# Substitutions in a minibinder against a Flavobacteriaceae thiol-disulfide oxidoreductase

The target is a thiol-disulfide oxidoreductase from Flavobacteriaceae.

Target sequence: MALFGPSIVEESKRDKLTDYNWELLSDTNEIFDFNEAKGKVIVINFWATWCPPCIAEMPSLEALYESYNEDVVFLFVSNEEPKVIQKFINKNKYSFQFHTPKAANPKLFQVSSIPRTFIIDKSGYIVIDKTGAANWNSEGVREQLNNLIKE

Starting binder sequence: QIKVFDEKTRKLFLEVIKEAAKVFGDEELLEFLEKLEKSSDEEIDRFINLYDEAGEMMGFKSVEEYLEFLKEVVEENKKAKEEEENQ

Predicted structure:
């Protein structure tokens, strides 16, 4: 399946994330407090094991994670039970860590369709909000992340 | 290019993915699957092929093996919700 890079939100039209009150559980059952992501570049991907388009874009997300995980906060969020997610991921030895919601998500992250991916800059502006599969390892996305990291 | 499936696999597919849509609250997928269930075998097979491709990418030997895994996903979610309600 051929996937294309996502559209970038025009700078004058970017919404700002104002509510960081969100706790998630990591794949090692540790609490991730979303306030720890404040001031950082953030990639949030909502996915599930029963979602073919989510799976189709997974290689490009893994490649992006491998390149940027030390400079960017990555959250791969599924609401499935952790042990089945782990079983699924282990089949392909993906390196990214998954998270599961600890409680109801903030309104912005109450997504109605997956896959859904947000890229958020250090000031909290939403630079990318993509519903549907995309090529996350495109030159456009990498250039955008490089620029956001430098800000 | 498009694989043809038998009636047993079509029934398994519709049962499993409809239940996943219900359990995880994907109303759009559920509405689509209810319409798909009334369509031709060819249209059902086209949609199963999407799952067959995804399952192959993840190392499942067949779409039936992937669907059995997805049954486990649904069952584990239901079990967890029942435990929460009984606490």
């Amino acid at each position: 399946m051929a996937l294309f890079g996502p559209s970038i939100v025009e700078e004058s039209k970017r919404d700002k994330l104002t509510d960081y009150n969100w706790e998630l559980l990591s794949d090692t059952n540790e609490i991730f407090d979303f306030n720890e992501a404040k001031g950082k570049v953030i990639v949030i991907n909502f996915w599930a094991t029963w979602c073919p388009p989510c799976i189709a874009e997974m290689p490009s997300l893994e490649a992006l994670y491998e390149s940027y995980n030390e400079d960017v906060v990555f959250l791969f969020v599924s609401n499935e039970e952790p042990k089945v997610i782990q079983k699924f991921i282990n089949k392909n030895k993906y390196s990214f860590q998954f998270h599961t919601p600890k409680a109801a998500n903030p309104k912005l992250f109450q997504v109605s369709s997956i896959p859904r991916t947000f890229i958020i800059d250090k000031s909290g502006y939403i630079v990318i909000d993509k519903t549907g599969a995309a090529n996350w390892n495109s030159e456009g996305v990498r250039e955008q992340l490089n620029n956001l990291i430098k800000e | 290019q498009i694989k043809v499936f038998d009636e047993k696999t079509r029934k398994l597919f519709l049962e499993v993915i409809k239940e996943a849509a219900k359990v995880f609250g994907d109303e759009e997928l559920l509405e689509f699957l209810e319409k798909l269930e009334k369509s031709s075998d060819e249209e059902i097979d086209r949609f199963i092929n999407l799952y067959d491709e995804a399952g192959e990418m993840m190392g499942f030997k067949s779409v039936e093996e992937y669907l059995e895994f997805l049954k486990e996903v649904v069952e584990e979610n239901k079990k967890a919700k029942e435990e929460e309600e009984n606490q």

However plausible they seem, the structures and binding effects described here are computed predictions, not measurements.

## G59E, F60W and E76W

The starting binder, our initial template, receives G to E at position 59, F to W at position 60 and E to W at position 76. Its loop residue G59 grazes target K91 and N92, F60 rests on target F88 and K91, and E76, in helix 4, meets target E81, K83 and V84.

The mutant is far inferior by the score, with no reliable binding pose. The tryptophans may crowd the interface, but no substitution can be blamed individually.

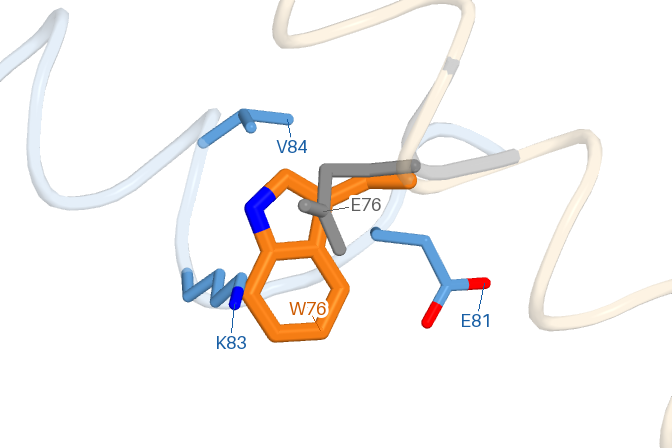
E76W overlaid on the template's pose, with the old side chain gray, the new one orange, and target E81, K83 and V84 blue. Only one of the repeated predictions is pictured each time, with dashes for its possible hydrogen bonds; only those that persist from model to model count as bonds in the text.

## Y51M

Y to M at position 51 replaces a helix 3 residue that lies against target P52 and hydrogen-bonds to the backbone of target W50.

By the score, the result is far inferior, and its placement is uncertain. Flexible methionine probably cannot reproduce the flat face that an aromatic ring offers proline.

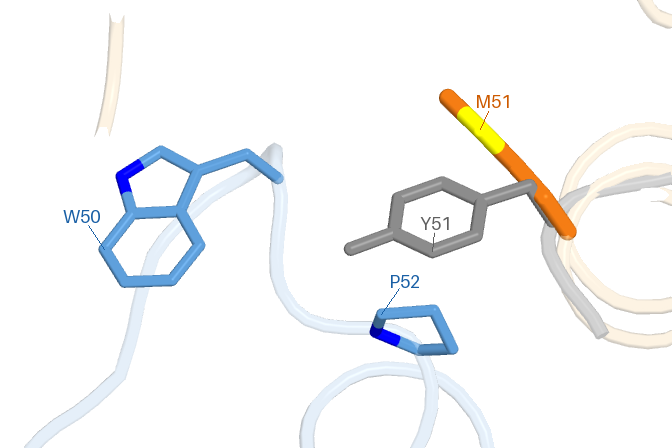
Y51M overlaid on the template's pose, beside target W50 and P52.

## L29I

In helix 2, binder L29 leans on target W50. The substitution is L to I at position 29.

This mutant scores as greatly inferior, and no dependable complex emerges. Isoleucine branches nearer the backbone, which may disturb the helix or its fit against the tryptophan.

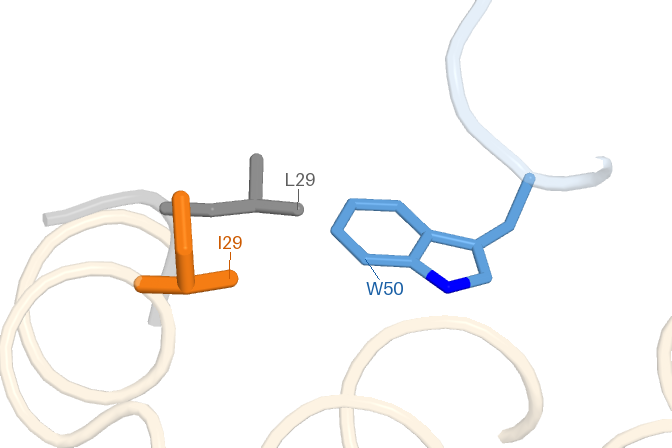
L29I superimposed on the template's pose near target W50.

## Y66F

Y to F at position 66 removes the hydroxyl from a helix 4 residue that hydrogen-bonds to the backbone of target T49.

The score rates the mutant far inferior. Its contacts cannot be assigned, but because the ring remains, the hydroxyl's bond is the likely loss.

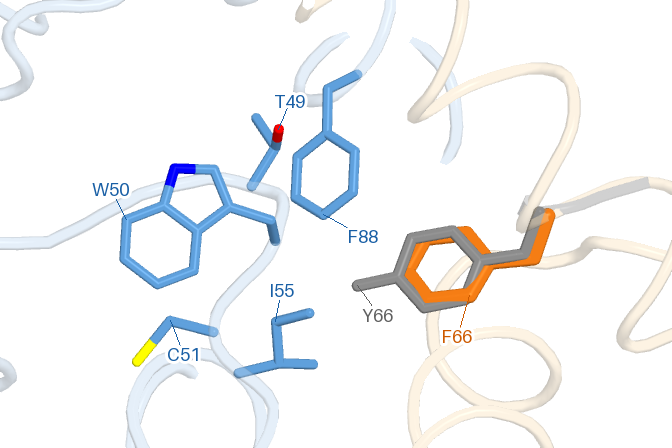
Y66F overlaid on the template's pose among target T49, W50, C51, I55 and F88.

## E76D

Binder E76 forms a salt bridge with target K83 and also touches target E81 and V84. E to D at position 76 shortens it by one carbon.

The mutant is far inferior by the score and lacks a trustworthy pose. With charge conserved, shorter reach or aspartate's weaker preference for helices may be responsible.

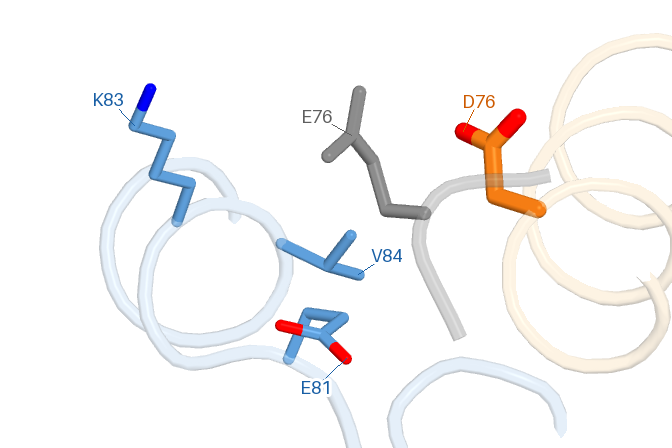
E76D beside target E81, K83 and V84.

## F24E

F to E at position 24 replaces a helix 1 ring that rests against target W50, N79 and E80.

A greatly inferior score follows, without a settled pose. Glutamate probably gives up aromatic packing while bringing negative charge near target E80.

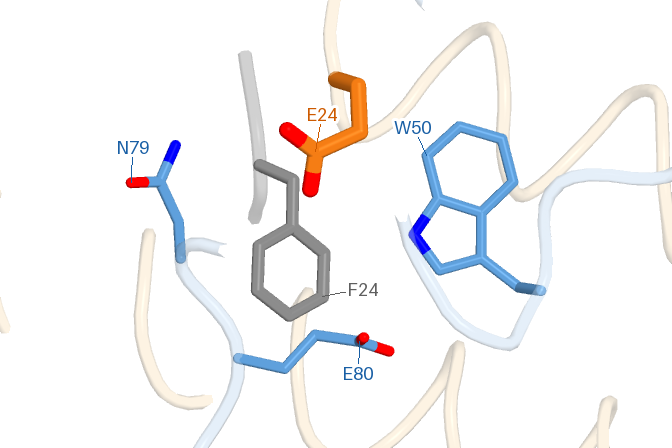
F24E with target W50, N79 and E80.

## E72N

In helix 4, binder E72 touches target V84 and forms a salt bridge with target K87. This mutant carries E to N at position 72.

It proves far inferior by the score, and its interface is unresolved. Short, neutral asparagine plausibly sacrifices both the packing and the charge pairing.

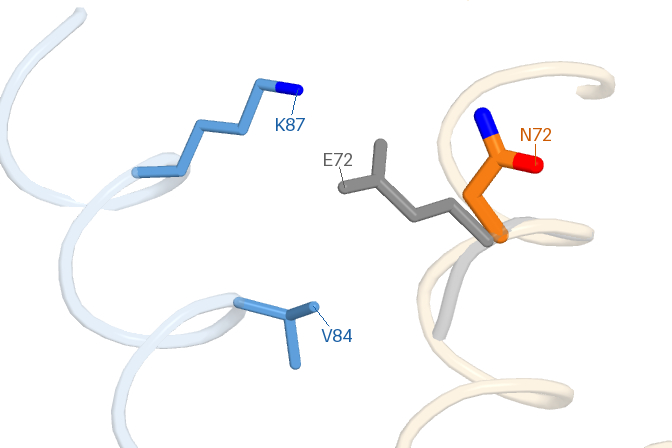
E72N laid over the template's pose near target V84 and K87.

## L29V

L to V at position 29 shrinks the binder leucine that contacts target W50.

By the score this is far inferior, with no reliable placement. Valine and isoleucine both branch next to the backbone, suggesting that leucine's shape matters beyond its hydrophobicity.

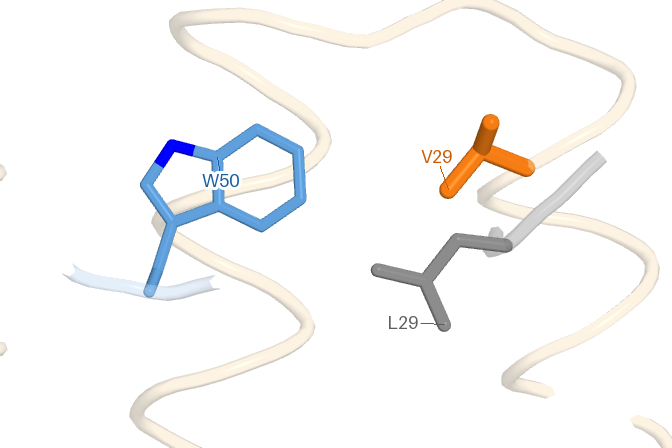
L29V overlaid on the template's pose beside target W50.

## Y51L

Y to L at position 51 puts an aliphatic side chain where tyrosine meets target P52 and the backbone of target W50.

The mutant ranks as greatly inferior and yields no convincing complex. Like methionine, leucine lacks both ring and hydroxyl, so hydrophobicity alone appears insufficient here.

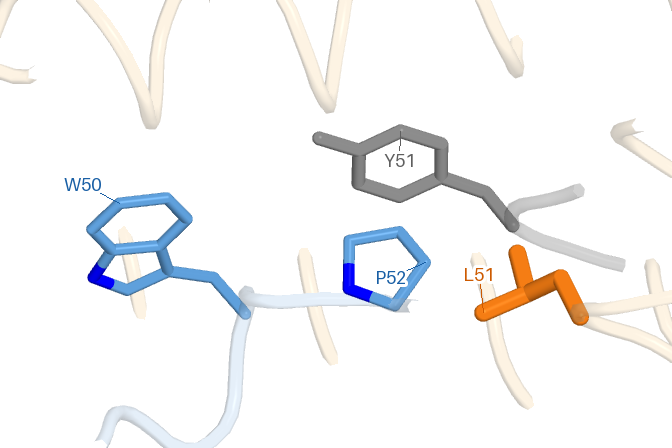
Y51L with target W50 and P52.

## F24V, M58Y and N77Y

This mutant combines F to V at position 24, M to Y at position 58 and N to Y at position 77. Binder F24 contacts target W50, N79 and E80; binder M58 sits among target I55, F88, N92 and Y94; and binder N77 brushes target N79 and E81.

The combination is far inferior by the score, leaving its pose uncertain. Lost packing at position 24 or crowding by either tyrosine could contribute.

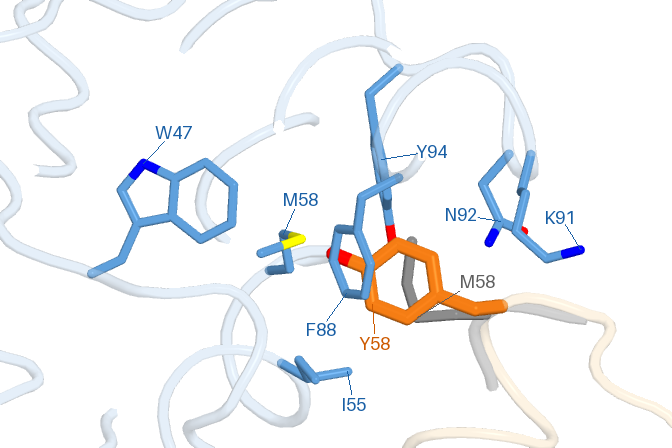
M58Y overlaid on the template's pose, with target residues including I55, F88, N92 and Y94.

## M58A

M to A at position 58 trims the helix 3 side chain lying against target I55, F88, N92 and Y94. Its backbone hydrogen-bonds to target N92.

The mutant is superior by the score and becomes the template. Alanine keeps the backbone bond and the contact with target F88, although binder Y51 loses its hydrogen bond to target W50. These losses do not explain the gain; perhaps a smaller residue lets the helix settle more comfortably.

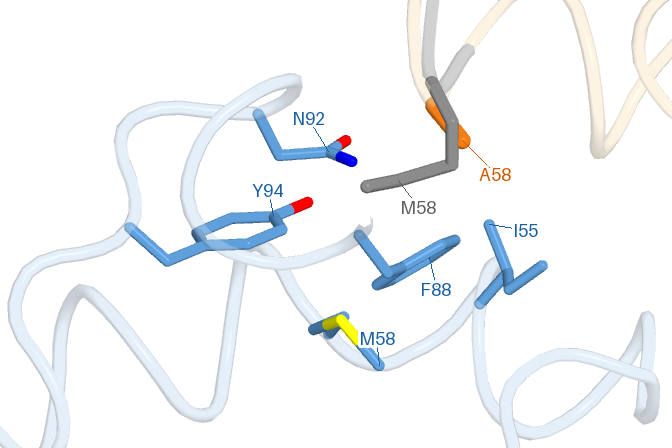
Binder M58A among target I55, M58, F88, N92 and Y94.

## A58I, L70R and E72F

The substitutions are A to I at position 58, L to R at position 70 and E to F at position 72. Binder A58 meets target F88 and N92, L70 rests on target T49 and W50, and E72 touches target V84 and pairs with target K87.

Against the new template, the score is far inferior, and no pose is dependable. Added bulk, charge at a hydrophobic contact and a lost salt bridge are all possible causes.

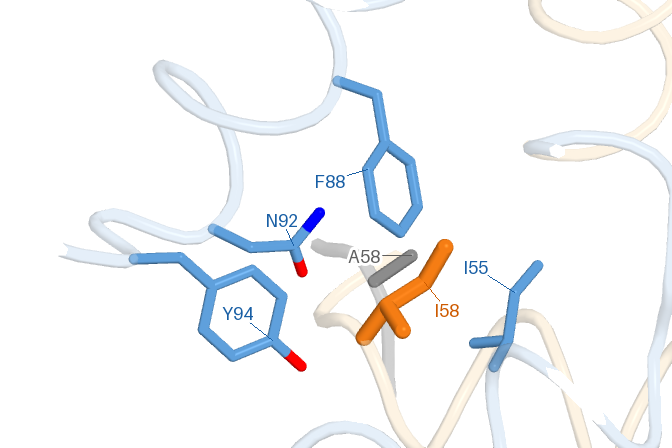
A58I beside target I55, F88, N92 and Y94.

## I17M, A20V and G59N

Helix 1 receives I to M at position 17 and A to V at position 20, alongside G to N at position 59 in the loop. Binder I17 has no consistent target contact, A20 only skims target W50, and G59 grazes target K91 and N92.

Superior by the score, this mutant becomes the template. Binder M17 brushes target W50, V20 packs against that same residue, and N59 hydrogen-bonds to target N92 and, through its backbone, to target K91.

Elsewhere, binder Y51 regains its bond to target W50 and A58 reaches target I55, while binder M57 and L70 lose contact with target P59 and T49, respectively. Fuller coverage of the tryptophan and an anchored loop may both help, but their contributions cannot be separated.

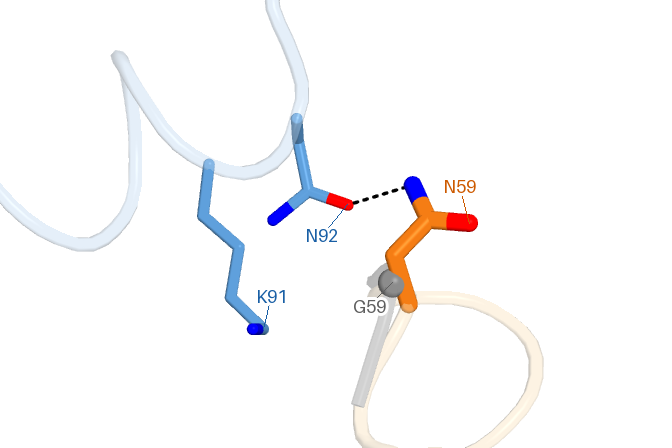
G59N with target K91 and N92.

## E76L

E to L at position 76 removes the charge from a binder residue that contacts target E81, K83 and V84, forming a salt bridge with the lysine.

The score is essentially unchanged, and the template stays. Leucine preserves the packing without the salt bridge, while binder Y51 loses its bond to target W50. Taken with the aspartate result, this suggests that reach and helix compatibility matter more than charge.

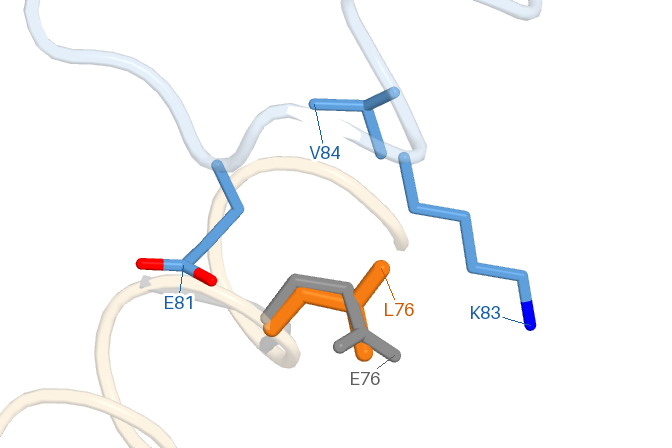
E76L beside target E81, K83 and V84.

## A54K

In helix 3, binder A54 nestles against target P52 and I55. The substitution is A to K at position 54.

The score marks it as far inferior, with no credible pose. A long, charged side chain probably cannot fit this close hydrophobic contact.

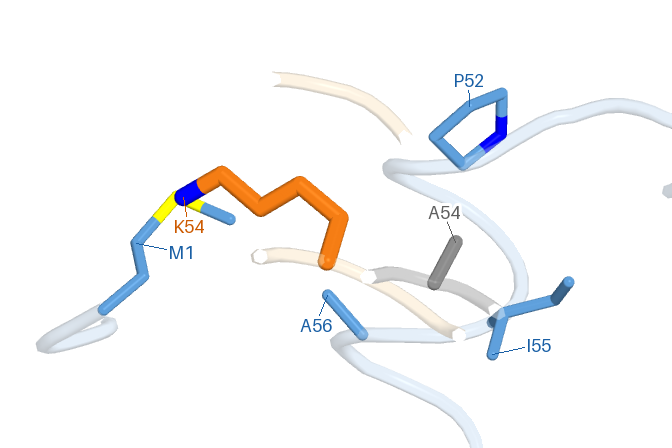
A54K overlaid on the template's pose near target M1, P52, I55 and A56.

## A58G

A to G at position 58 removes the methyl group touching target I55 and F88 from a residue whose backbone bonds to target N92.

Mutant and template are comparable by the score, so alanine stays. Glycine loses the packing but keeps the backbone bond, suggesting that side-chain contact here is dispensable.

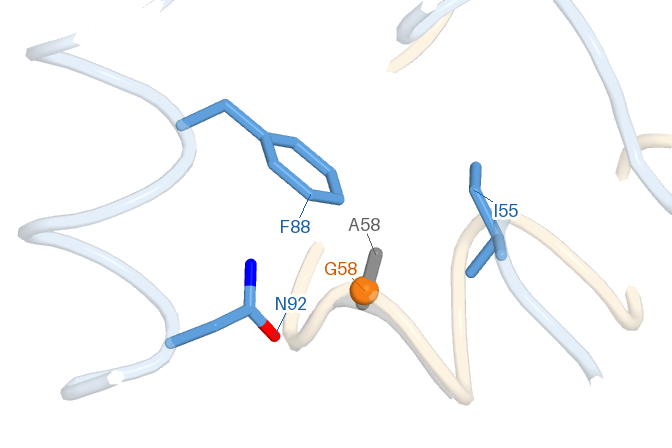
A58G with target I55, F88 and N92.

## The design with I17M, A20V, M58A and G59N

The best design carries these four substitutions. It is far superior to the start by the score, and its interface is predicted with confidence.

Final binder sequence: QIKVFDEKTRKLFLEVMKEVAKVFGDEELLEFLEKLEKSSDEEIDRFINLYDEAGEMANFKSVEEYLEFLKEVVEENKKAKEEEENQ

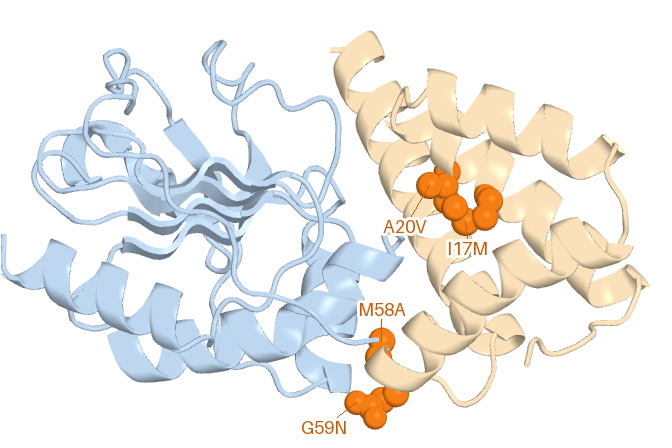
The final complex, with the target pale blue, the binder pale orange and the substituted side chains as orange spheres.

## What the predictions favor

The predictions favor hydrophobic cover for target W50, supplied by binder V20, F24 and L70, with leucine retained at position 29. They prefer tyrosines at binder positions 51 and 66, the first apparently for its ring against target P52 and the second for its bond to the backbone of target T49.

Small residues suit binder positions 54 and 58, facing target I55, while N59 offers hydrogen bonds to target K91 and N92. Binder F60 and F69 cover target F88, though neither is tested alone. Along helix 4, the predictions favor glutamate at position 72, opposite target K87, and either glutamate or leucine at position 76.

The binder changes to avoid are glutamate at position 24, isoleucine or valine at 29, lysine at 54, replacement of the tyrosine at 51 or 66, and short polar side chains at 72 or 76.